# A minibinder and its interface with a Pseudomonas lipoprotein

## The starting design and how it sat

We began with a 69-residue minibinder, built from five strands and a helix, set against a lipoprotein from Pseudomonas.

The starting design: MDEVFVPIFNKKGELLYTFDIEEEEFNKREKEQGVKFVSSVKSEDDLLYAYIYRDKEGNIFIMVIRKKQ

The target: MLKNIVAVIAFACAPAWAAKTPEPFTGIDYSGRYECNGKDSHIGAFKGVVDMQLNAKQSTGKYGAYSFILTLEDKSRYDGFAAATSDILAVYFAHTDPALKDYGIGVAQLVPTPEGKASFIKYYYGPEYEGGGHGMEHCVRS

Predicted complex (target, then binder):
């Protein structure tokens, strides 16, 4: 029994996954460019840039939906998407070359810096690339 | 009480739906839609967990749990 998954489907069952009447987005907009420093189980320390952009059509109530693009210094790019509610962020990402099978999932908590900038530490895992890999990245919005 | 949210994205990356999950509803979708576990990750402090599932249509389910301290 999953006690920590106690839910009432507050909105009627959504056959065909269609939203009937989206409420306006009322959450915090985390869109922006983030400068990132990370540590990866395969490559060690790395730097990159995350671009996150709210998709207003997909966002409703407290739930934000975002595009997520990570670009590393060597120009490798990972495209994905993210969802947030309050200060929780979940990310799916994949390398633009699907033959690498370099994809994964991340989870983060959004926390302002002392200067008030949005920031997060994302913990991630990719199950296939080079036998599986893990890491973290600390990102601060410019 | 643990916080739970489950965004669902199609293979184009469009958010289809989000909900708090009842165990009964998740089990129903797992069985009826062929939802299969793909991967998971946790934060270093063991307070954030994410589980990713994929169905046969390519939709991606991300179950996110934040544990209470």
């Amino acid at each position: 029994m999953l006690k920590n998954i106690v839910a009432v489907i507050a909105f009627a069952c959504a056959p065909a996954w269609a939203a009937k009447t989206p409420e306006p987005f009322t959450g915090i907009d985390y869109s922006g460019r983030y400068e990132c420093n990370g540590k990866d189980s395969h490559i060690g320390a790395f730097k990159g840039v995350v671009d996150m952009q709210l998709n207003a059509k997909q966002s409703t109530g407290k739930y934000g939906a975002y595009s997520f693009i990570l670009t590393l210094e060597d120009k490798s790019r990972y495209d994905g998407f993210a969802a947030a509610t309050s200060d929780i962020l979940a990310v799916y990402f994949a390398h633009t070359d699907p033959a690498l099978k370099d994809y994964g999932i991340g989870v983060a908590q959004l926390v302002p810096t002392p200067e008030g900038k949005a920031s997060f530490i994302k913990y991630y895992y990719g199950p296939e690339y080079e036998g599986g890999g893990h890491g973290m990245e600390h990102c601060v919005r410019s | 009480m643990d916080e739970v949210f489950v965004p669902i994205f199609n293979k184009k990356g469009e958010l289809l739906y989000t909900f708090d999950i009842e165990e009964e509803e998740f089990n129903k979708r797992e069985k009826e839609q062929g939802v299969k576990f793909v991967s998971s990750v946790k934060s270093e402090d063991d307070l954030l967990y994410a589980y990713i599932y994929r169905d046969k249509e390519g939709n991606i389910f991300i179950m996110v749990i934040r544990k209470k301290q």

Every structure and effect here was computed by prediction, and none was confirmed by experiment.

The binder lay across the target's strands. On one side, binder F5, P7 and F9 covered a patch around target Y63, F81 and A83. On the other, binder V41, L48, A50 and I52 met a largely hydrophobic surface around target I105 and V107, while binder R66 formed a salt bridge with target D87.

Each mutant was made from the best design so far, the incumbent, and compared with it. As we go, residues belong to the binder unless I assign them to the target.

## Across the binder's sheet and loops

The first mutant combined D20→F, on strand 2, with E22→R, in the following loop. Predicted binding was reduced. D20 had only grazed target Y63, whereas the phenylalanine rested against it, and position 22 made no lasting contact in either form. The binder also shifted, bringing Y17 onto target A18. So added contact did not mean a better fit, though either edit could have been responsible.

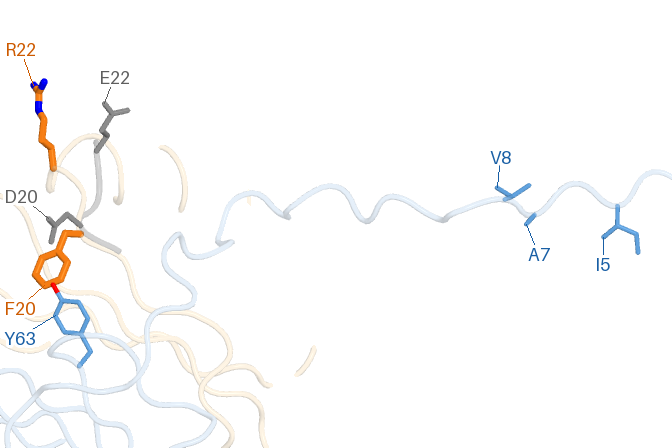
D20→F and E22→R with target I5, A7, V8 and Y63, showing old side chains in gray, new ones in orange and target residues in blue. Dashes in these pictures mark polar contacts in a single prediction; a bond that most other predictions lack is treated as absent in the text.

Next came E25→K in the helix and A50→I on strand 4. The predicted effect was strongly negative, and the binder could no longer be placed with confidence. E25 had no stable target partner, but A50 had sat against target I105 and V107. A branched isoleucine may have overfilled a space suited to a methyl group, although the charge reversal cannot be excluded.

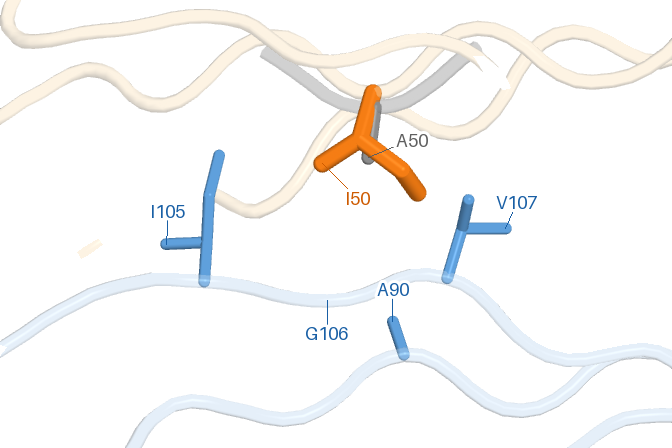
A50→I with target A90, I105, G106 and V107.

With F9→E on strand 1 and E14→D in the next loop, predicted affinity was far lower. No reliable arrangement emerged, so we have only the old contacts to go on. F9 had covered target F81 and A83, while E14 had merely brushed target Q58. My inference is that a carboxylate was a poor substitute for a ring on that nonpolar patch, but neither edit was tested alone.

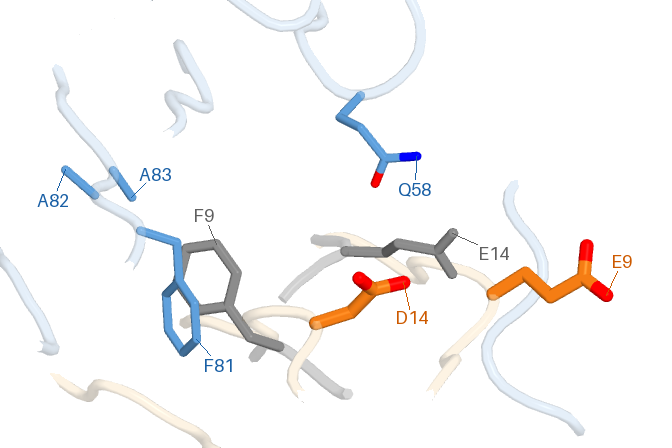
F9→E and E14→D, overlaid on the incumbent's pose, with target Q58, F81, A82 and A83.

R66→K, a single edit on strand 5, left predicted binding essentially unchanged. Like arginine, lysine paired with target D87 and leaned on target I88. Both offer a positive charge on a flexible hydrocarbon stem, which seemed to be enough here.

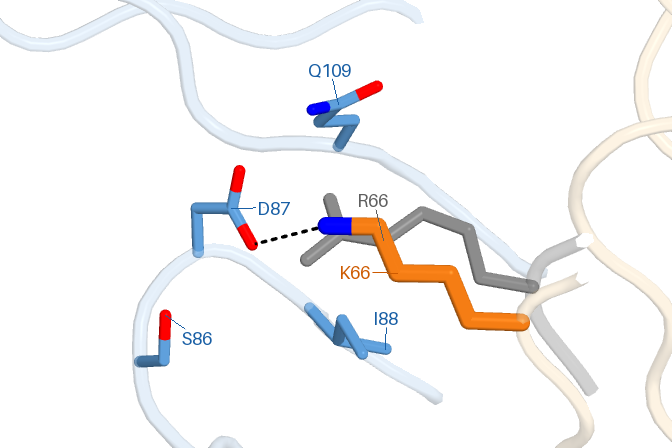
R66→K with target S86, D87, I88 and Q109.

V41→M on strand 3, together with S43→V in the adjoining loop, was predicted to destabilize the complex. Both positions kept their partners: target I105 to V107 and Y123 to Y125 for methionine, and target Y123 for valine. Around them, S39, I62 and V64 gained contacts, but E44 left target Y123, and L48 left target A108 and Q109. The extra bulk may have disturbed the neighboring packing.

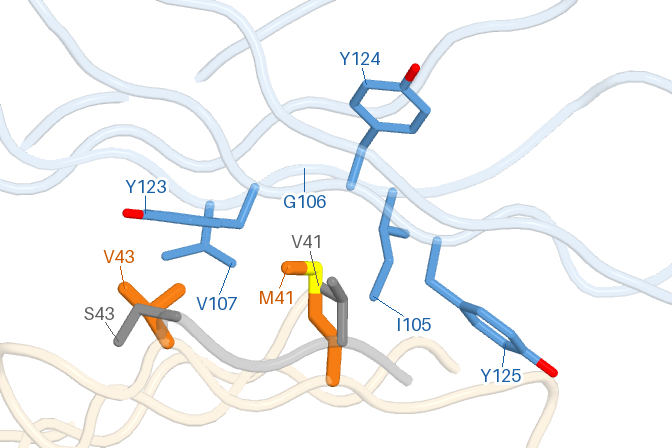
V41→M and S43→V with target I105 to V107 and Y123 to Y125.

Now take V4→F on strand 1 with G13→V in the loop beyond it. Predicted binding was sharply reduced, and the binder's placement became uncertain. V4 had made no consistent contact and G13 had scarcely reached target F81, so the contacts explain little. Glycine permits backbone angles that valine resists, and perhaps the loop needed that freedom. The starting design remained the incumbent.

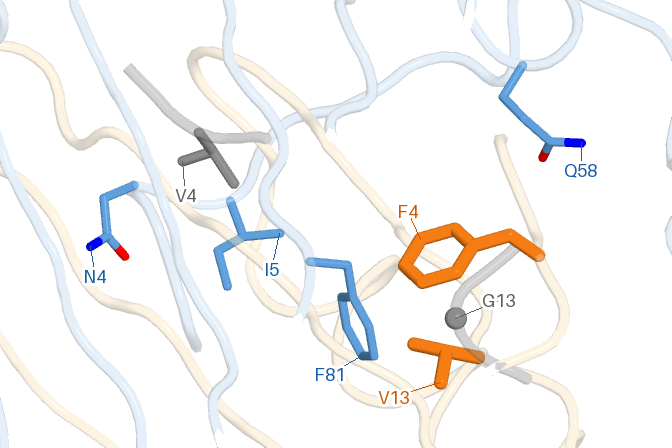
V4→F and G13→V, overlaid on the incumbent's pose, with target N4, I5, Q58 and F81.

## Around target W17 and Y63

E30→R in the helix was paired with F61→Y on strand 5. Predicted binding improved, and this mutant became the incumbent. Neither original residue had engaged the target steadily. Now Y61 lay against target W17, R30 lightly touched the same tryptophan, and F5 picked up target I88. Aromatic rings and arginine both make good neighbors for an indole, so either edit, or both, could have helped.

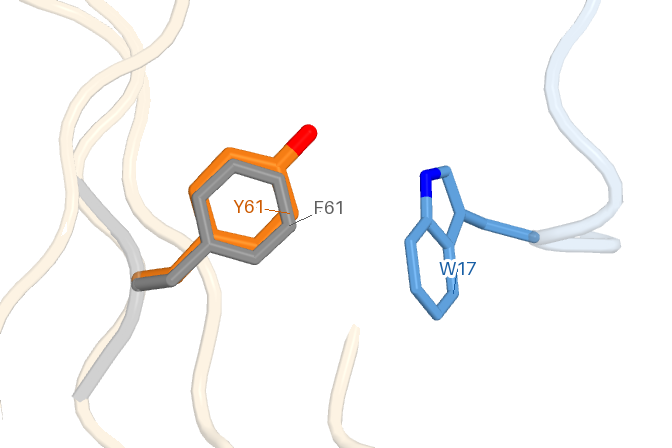
F61→Y with target W17.

On that background, T18→A on strand 2 gave a much higher predicted affinity and was carried forward. Both threonine and alanine contacted target Y63, but with alanine present, D20 gained a backbone hydrogen bond to that tyrosine. F9 also reached target A82, and F5 traded target I88 for target A84. Trimming a branched side chain probably let the strand settle closer. Notice that the visible gains all lay at other positions.

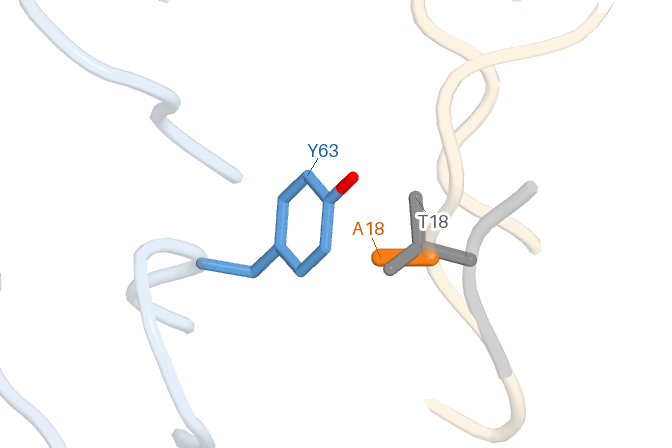
T18→A with target Y63.

Back in the helix, R29→K had a roughly neutral predicted effect. In the incumbent, arginine lay along target W17 and hydrogen-bonded to the backbone of target A16. Lysine kept only the tryptophan contact, suggesting that the hydrogen bond contributed little. R29 stayed.

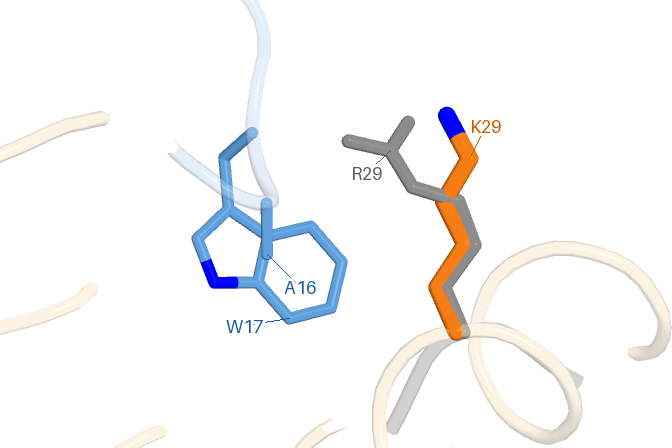
R29→K with target A16 and W17.

## The aromatic residues of the target's strands

The next mutant carried I52→H on strand 4 along with R66→K. It was predicted to stabilize the complex, and both edits entered the incumbent. Histidine retained isoleucine's contacts with target Y92 and I105 and added target Y103, while lysine preserved the salt bridge to target D87. Nearby, V38, S39 and I62 gained contacts as V41 and A50 shed some.

Because R66→K alone had been neutral in the starting design, histidine is the likelier contributor. Its flat, polar ring may suit a site bordered by two tyrosines.

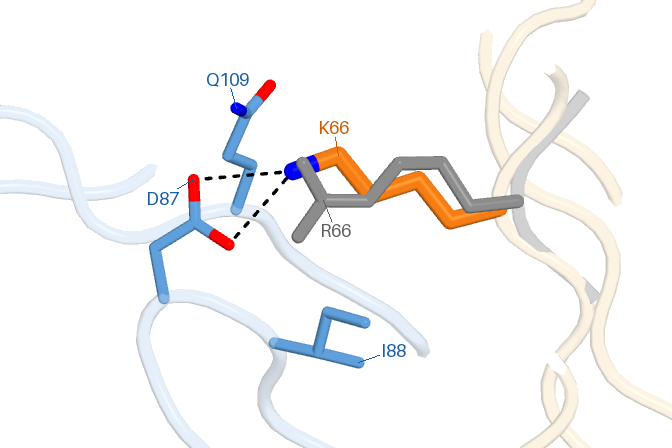
R66→K with target D87, I88 and Q109.

When F9→W on strand 1 was combined with the loop edit E44→R, predicted affinity hardly moved, and neither was kept. Tryptophan covered target F81, A82 and A83 just as phenylalanine had, and position 44 stayed on target Y123 despite its reversed charge. V38 lost target P127. The larger ring apparently fitted, but found no new partner.

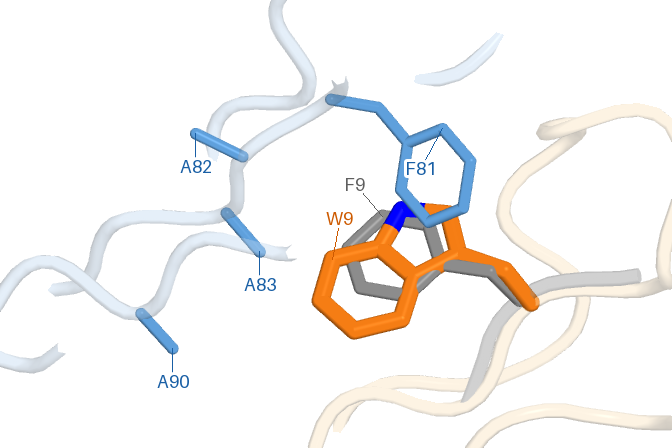
F9→W with target F81, A82, A83 and A90.

## Strand 2 and the rim around target W17

F19→Q, on strand 2, made no appreciable difference to predicted binding. Phenylalanine had pressed against target W17, whereas glutamine only skimmed target W17 and Y63, and R30 lost its packing against the tryptophan too. Other binder residues surrounded that ring and may have made these contacts dispensable. The incumbent kept F19.

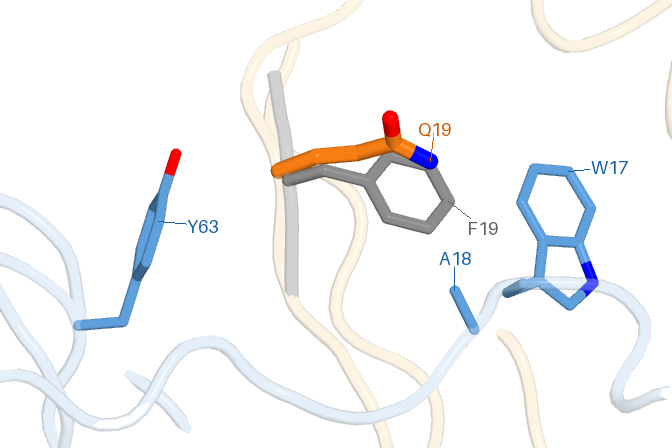
F19→Q with target W17, A18 and Y63.

For Y17→E on strand 2 with E44→P in the loop, the predicted effect was also neutral, so the incumbent stood. Binder Y17 had spanned target W17, A18 and A19. Glutamate held on to the tryptophan and hydrogen-bonded to the backbone of target A18, while proline still met target Y123. Elsewhere, V64 gained target A90, V38 left target P127, and L15 lost a backbone hydrogen bond to target K20. These exchanges may have balanced out.

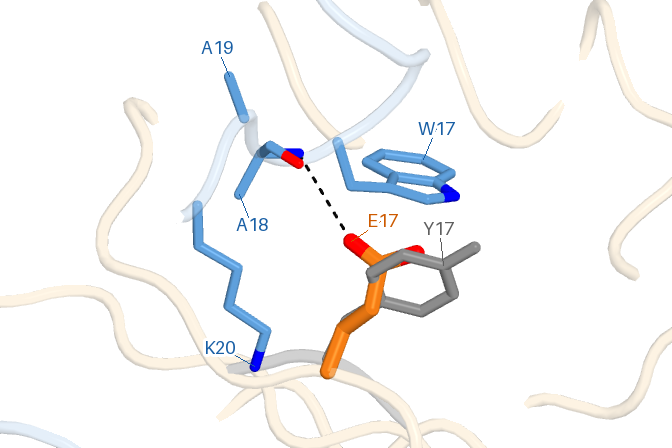
Y17→E with target W17, A18, A19 and K20.

Then came I8→W on strand 1 and Y61→M on strand 5. Predicted affinity was lower, and the pair was set aside. Both I8 and Y61 had rested on target W17, and neither replacement maintained any target contact. F5 gained target I88, evidently without making up the difference. A looser enclosure of the target's tryptophan is a plausible cause, though we cannot divide the cost between the edits.

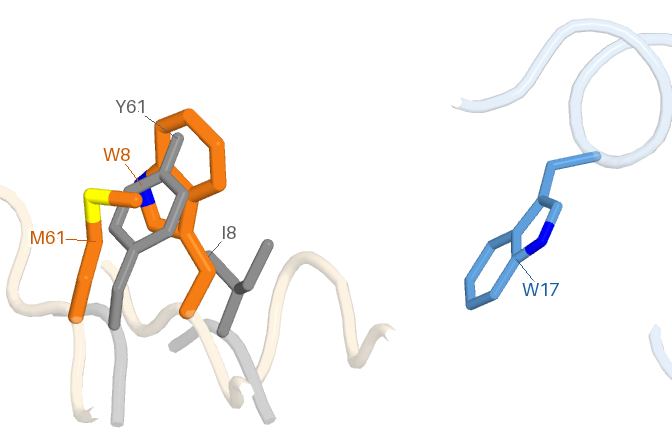
I8→W and Y61→M with target W17.

Two edits on strand 2, Y17→F and D20→M, left predicted binding about where it was and were not retained. Phenylalanine reproduced the tyrosine's contacts with target W17, A18 and A19. Methionine gave up aspartate's salt bridge to target K62 and its side-chain hydrogen bond to target Y63, but the backbone hydrogen bond survived, and F5 again reached target I88. This suggests that the polar side-chain contacts at position 20 were optional.

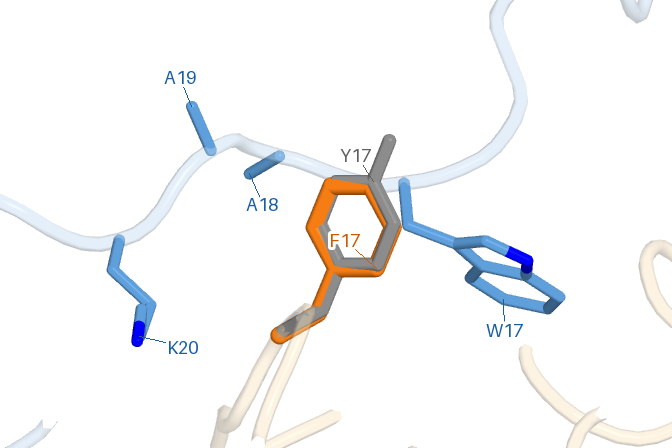
Y17→F with target W17, A18, A19 and K20.

E3→N on strand 1 and Q33→A in the helix were together predicted neither to stabilize nor to destabilize the complex, and the incumbent held. Position 3 lost a glancing contact with target I88. Alanine removed both the packing and the hydrogen bond that Q33 had offered target W17, while L15 gained target A83. Once more, one of the tryptophan's neighbors appeared expendable.

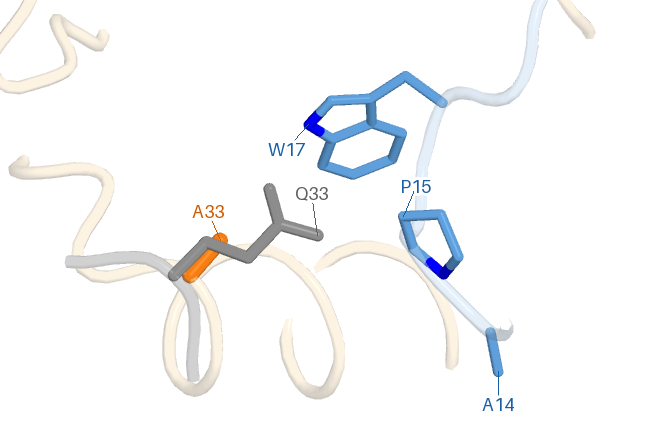
Q33→A with target A14, P15 and W17.

## Strand 5 and the rest of the sheet

With A18→E on strand 2 and I60→M on strand 5, the predicted effect was negative, and neither edit went forward. Glutamate still touched target Y63, and methionine kept target F81 and Y92. However, the backbone hydrogen bonds from D20 to target Y63 and from L15 to target K20 disappeared, as did R30's contact with target W17. Recall that the D20 bond had arrived with alanine at position 18. A larger residue there may have pushed the strand away again, although I60→M could share the blame.

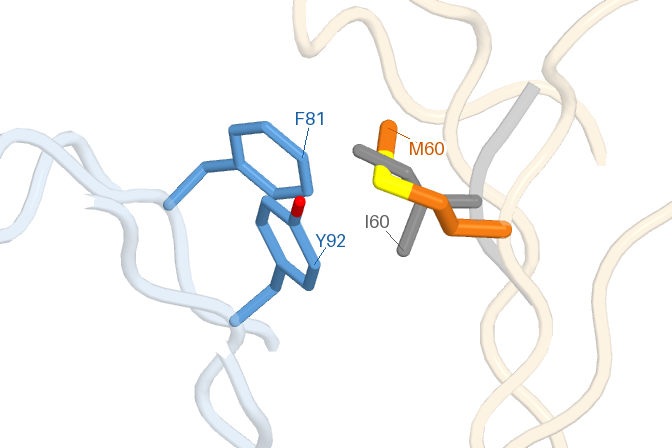
I60→M with target F81 and Y92.

Farther along strand 5, V64→Y left predicted affinity much the same. Valine had contacted target I88 and V107. Tyrosine added target L89, A90 and A108, including a hydrogen bond to the backbone of the last. F5 and V41 gained contacts too, while V38 lost target P127. The contacts do not explain why this wider footprint brought no benefit, and valine stayed.

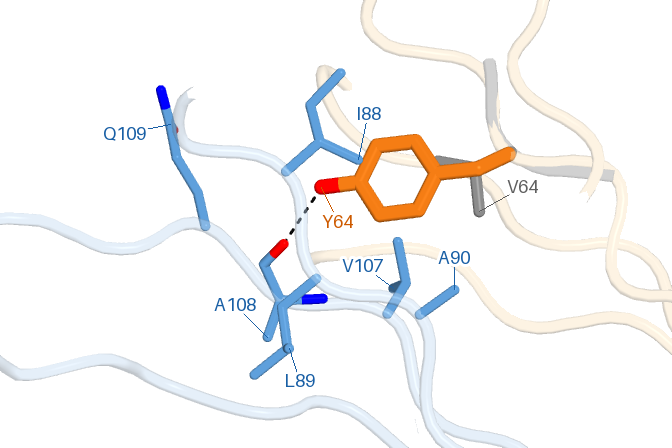
V64→Y with target I88 to A90 and V107 to Q109.

Y17→E on strand 2 and V41→M on strand 3 then appeared together. Predicted binding was effectively unchanged, and so the incumbent remained. Glutamate kept only target W17, while methionine exchanged target I105 for target V107 and stayed on target Y123 to Y125. The L15 bond to target K20 and the V38 contact with target P127 were lost. Since methionine was tolerated here, its earlier setback may have reflected S43→V or the different background.

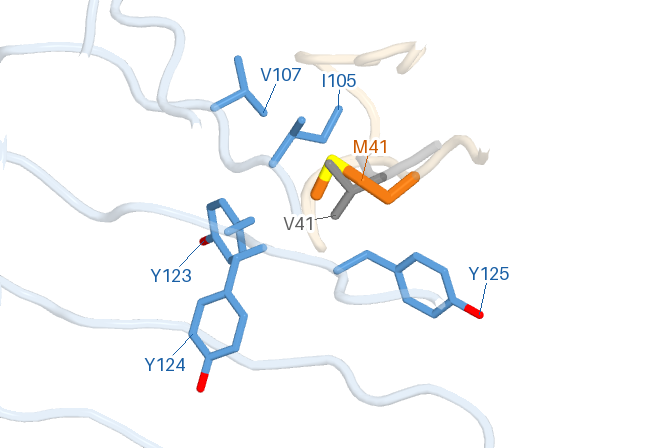
V41→M with target I105, V107 and Y123 to Y125.

## The whole interface

The best design overall carried T18→A, E30→R, I52→H, F61→Y and R66→K. Its predicted binding was greatly improved over the start, and its interface was modelled with confidence.

Its sequence: MDEVFVPIFNKKGELLYAFDIEEEEFNKRRKEQGVKFVSSVKSEDDLLYAYHYRDKEGNIYIMVIKKKQ

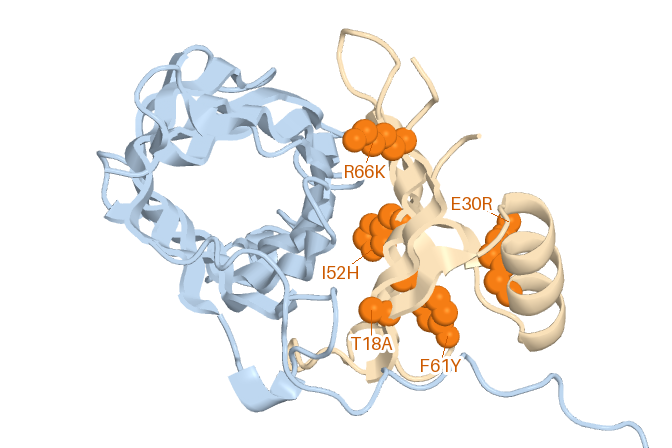
The final complex, with the target in pale blue, the binder in pale orange and side chains that differ from the start as orange spheres.

So what did this target want from a binder? The predictions favored a largely nonpolar sheet, with F5 and an aromatic residue at position 9 over target F81 to T85, and V41, L48 and a small A50 around target I105 and V107. The clearest single preference was for alanine at position 18, against target Y63, accompanied by a backbone hydrogen bond from position 20.

They also favored enclosing target W17, with I8, Y61 and R30 among its neighbors, and placing histidine at position 52 beside target Y92 and Y103, although those lessons came from paired edits. Opposite target D87, arginine and lysine served equally at position 66. Positions 17, 19, 29, 33, 44 and 64 tolerated the replacements tried.

The predictions argued against charge at position 9, extra bulk at 18 or 50, replacing G13, and withdrawing I8 and Y61 from the tryptophan, again with the caution that the unfavorable mutants carried two edits each. Above all, they favored side chains that let the sheet fit closely, and gave no dependable reward for simply touching more of the target.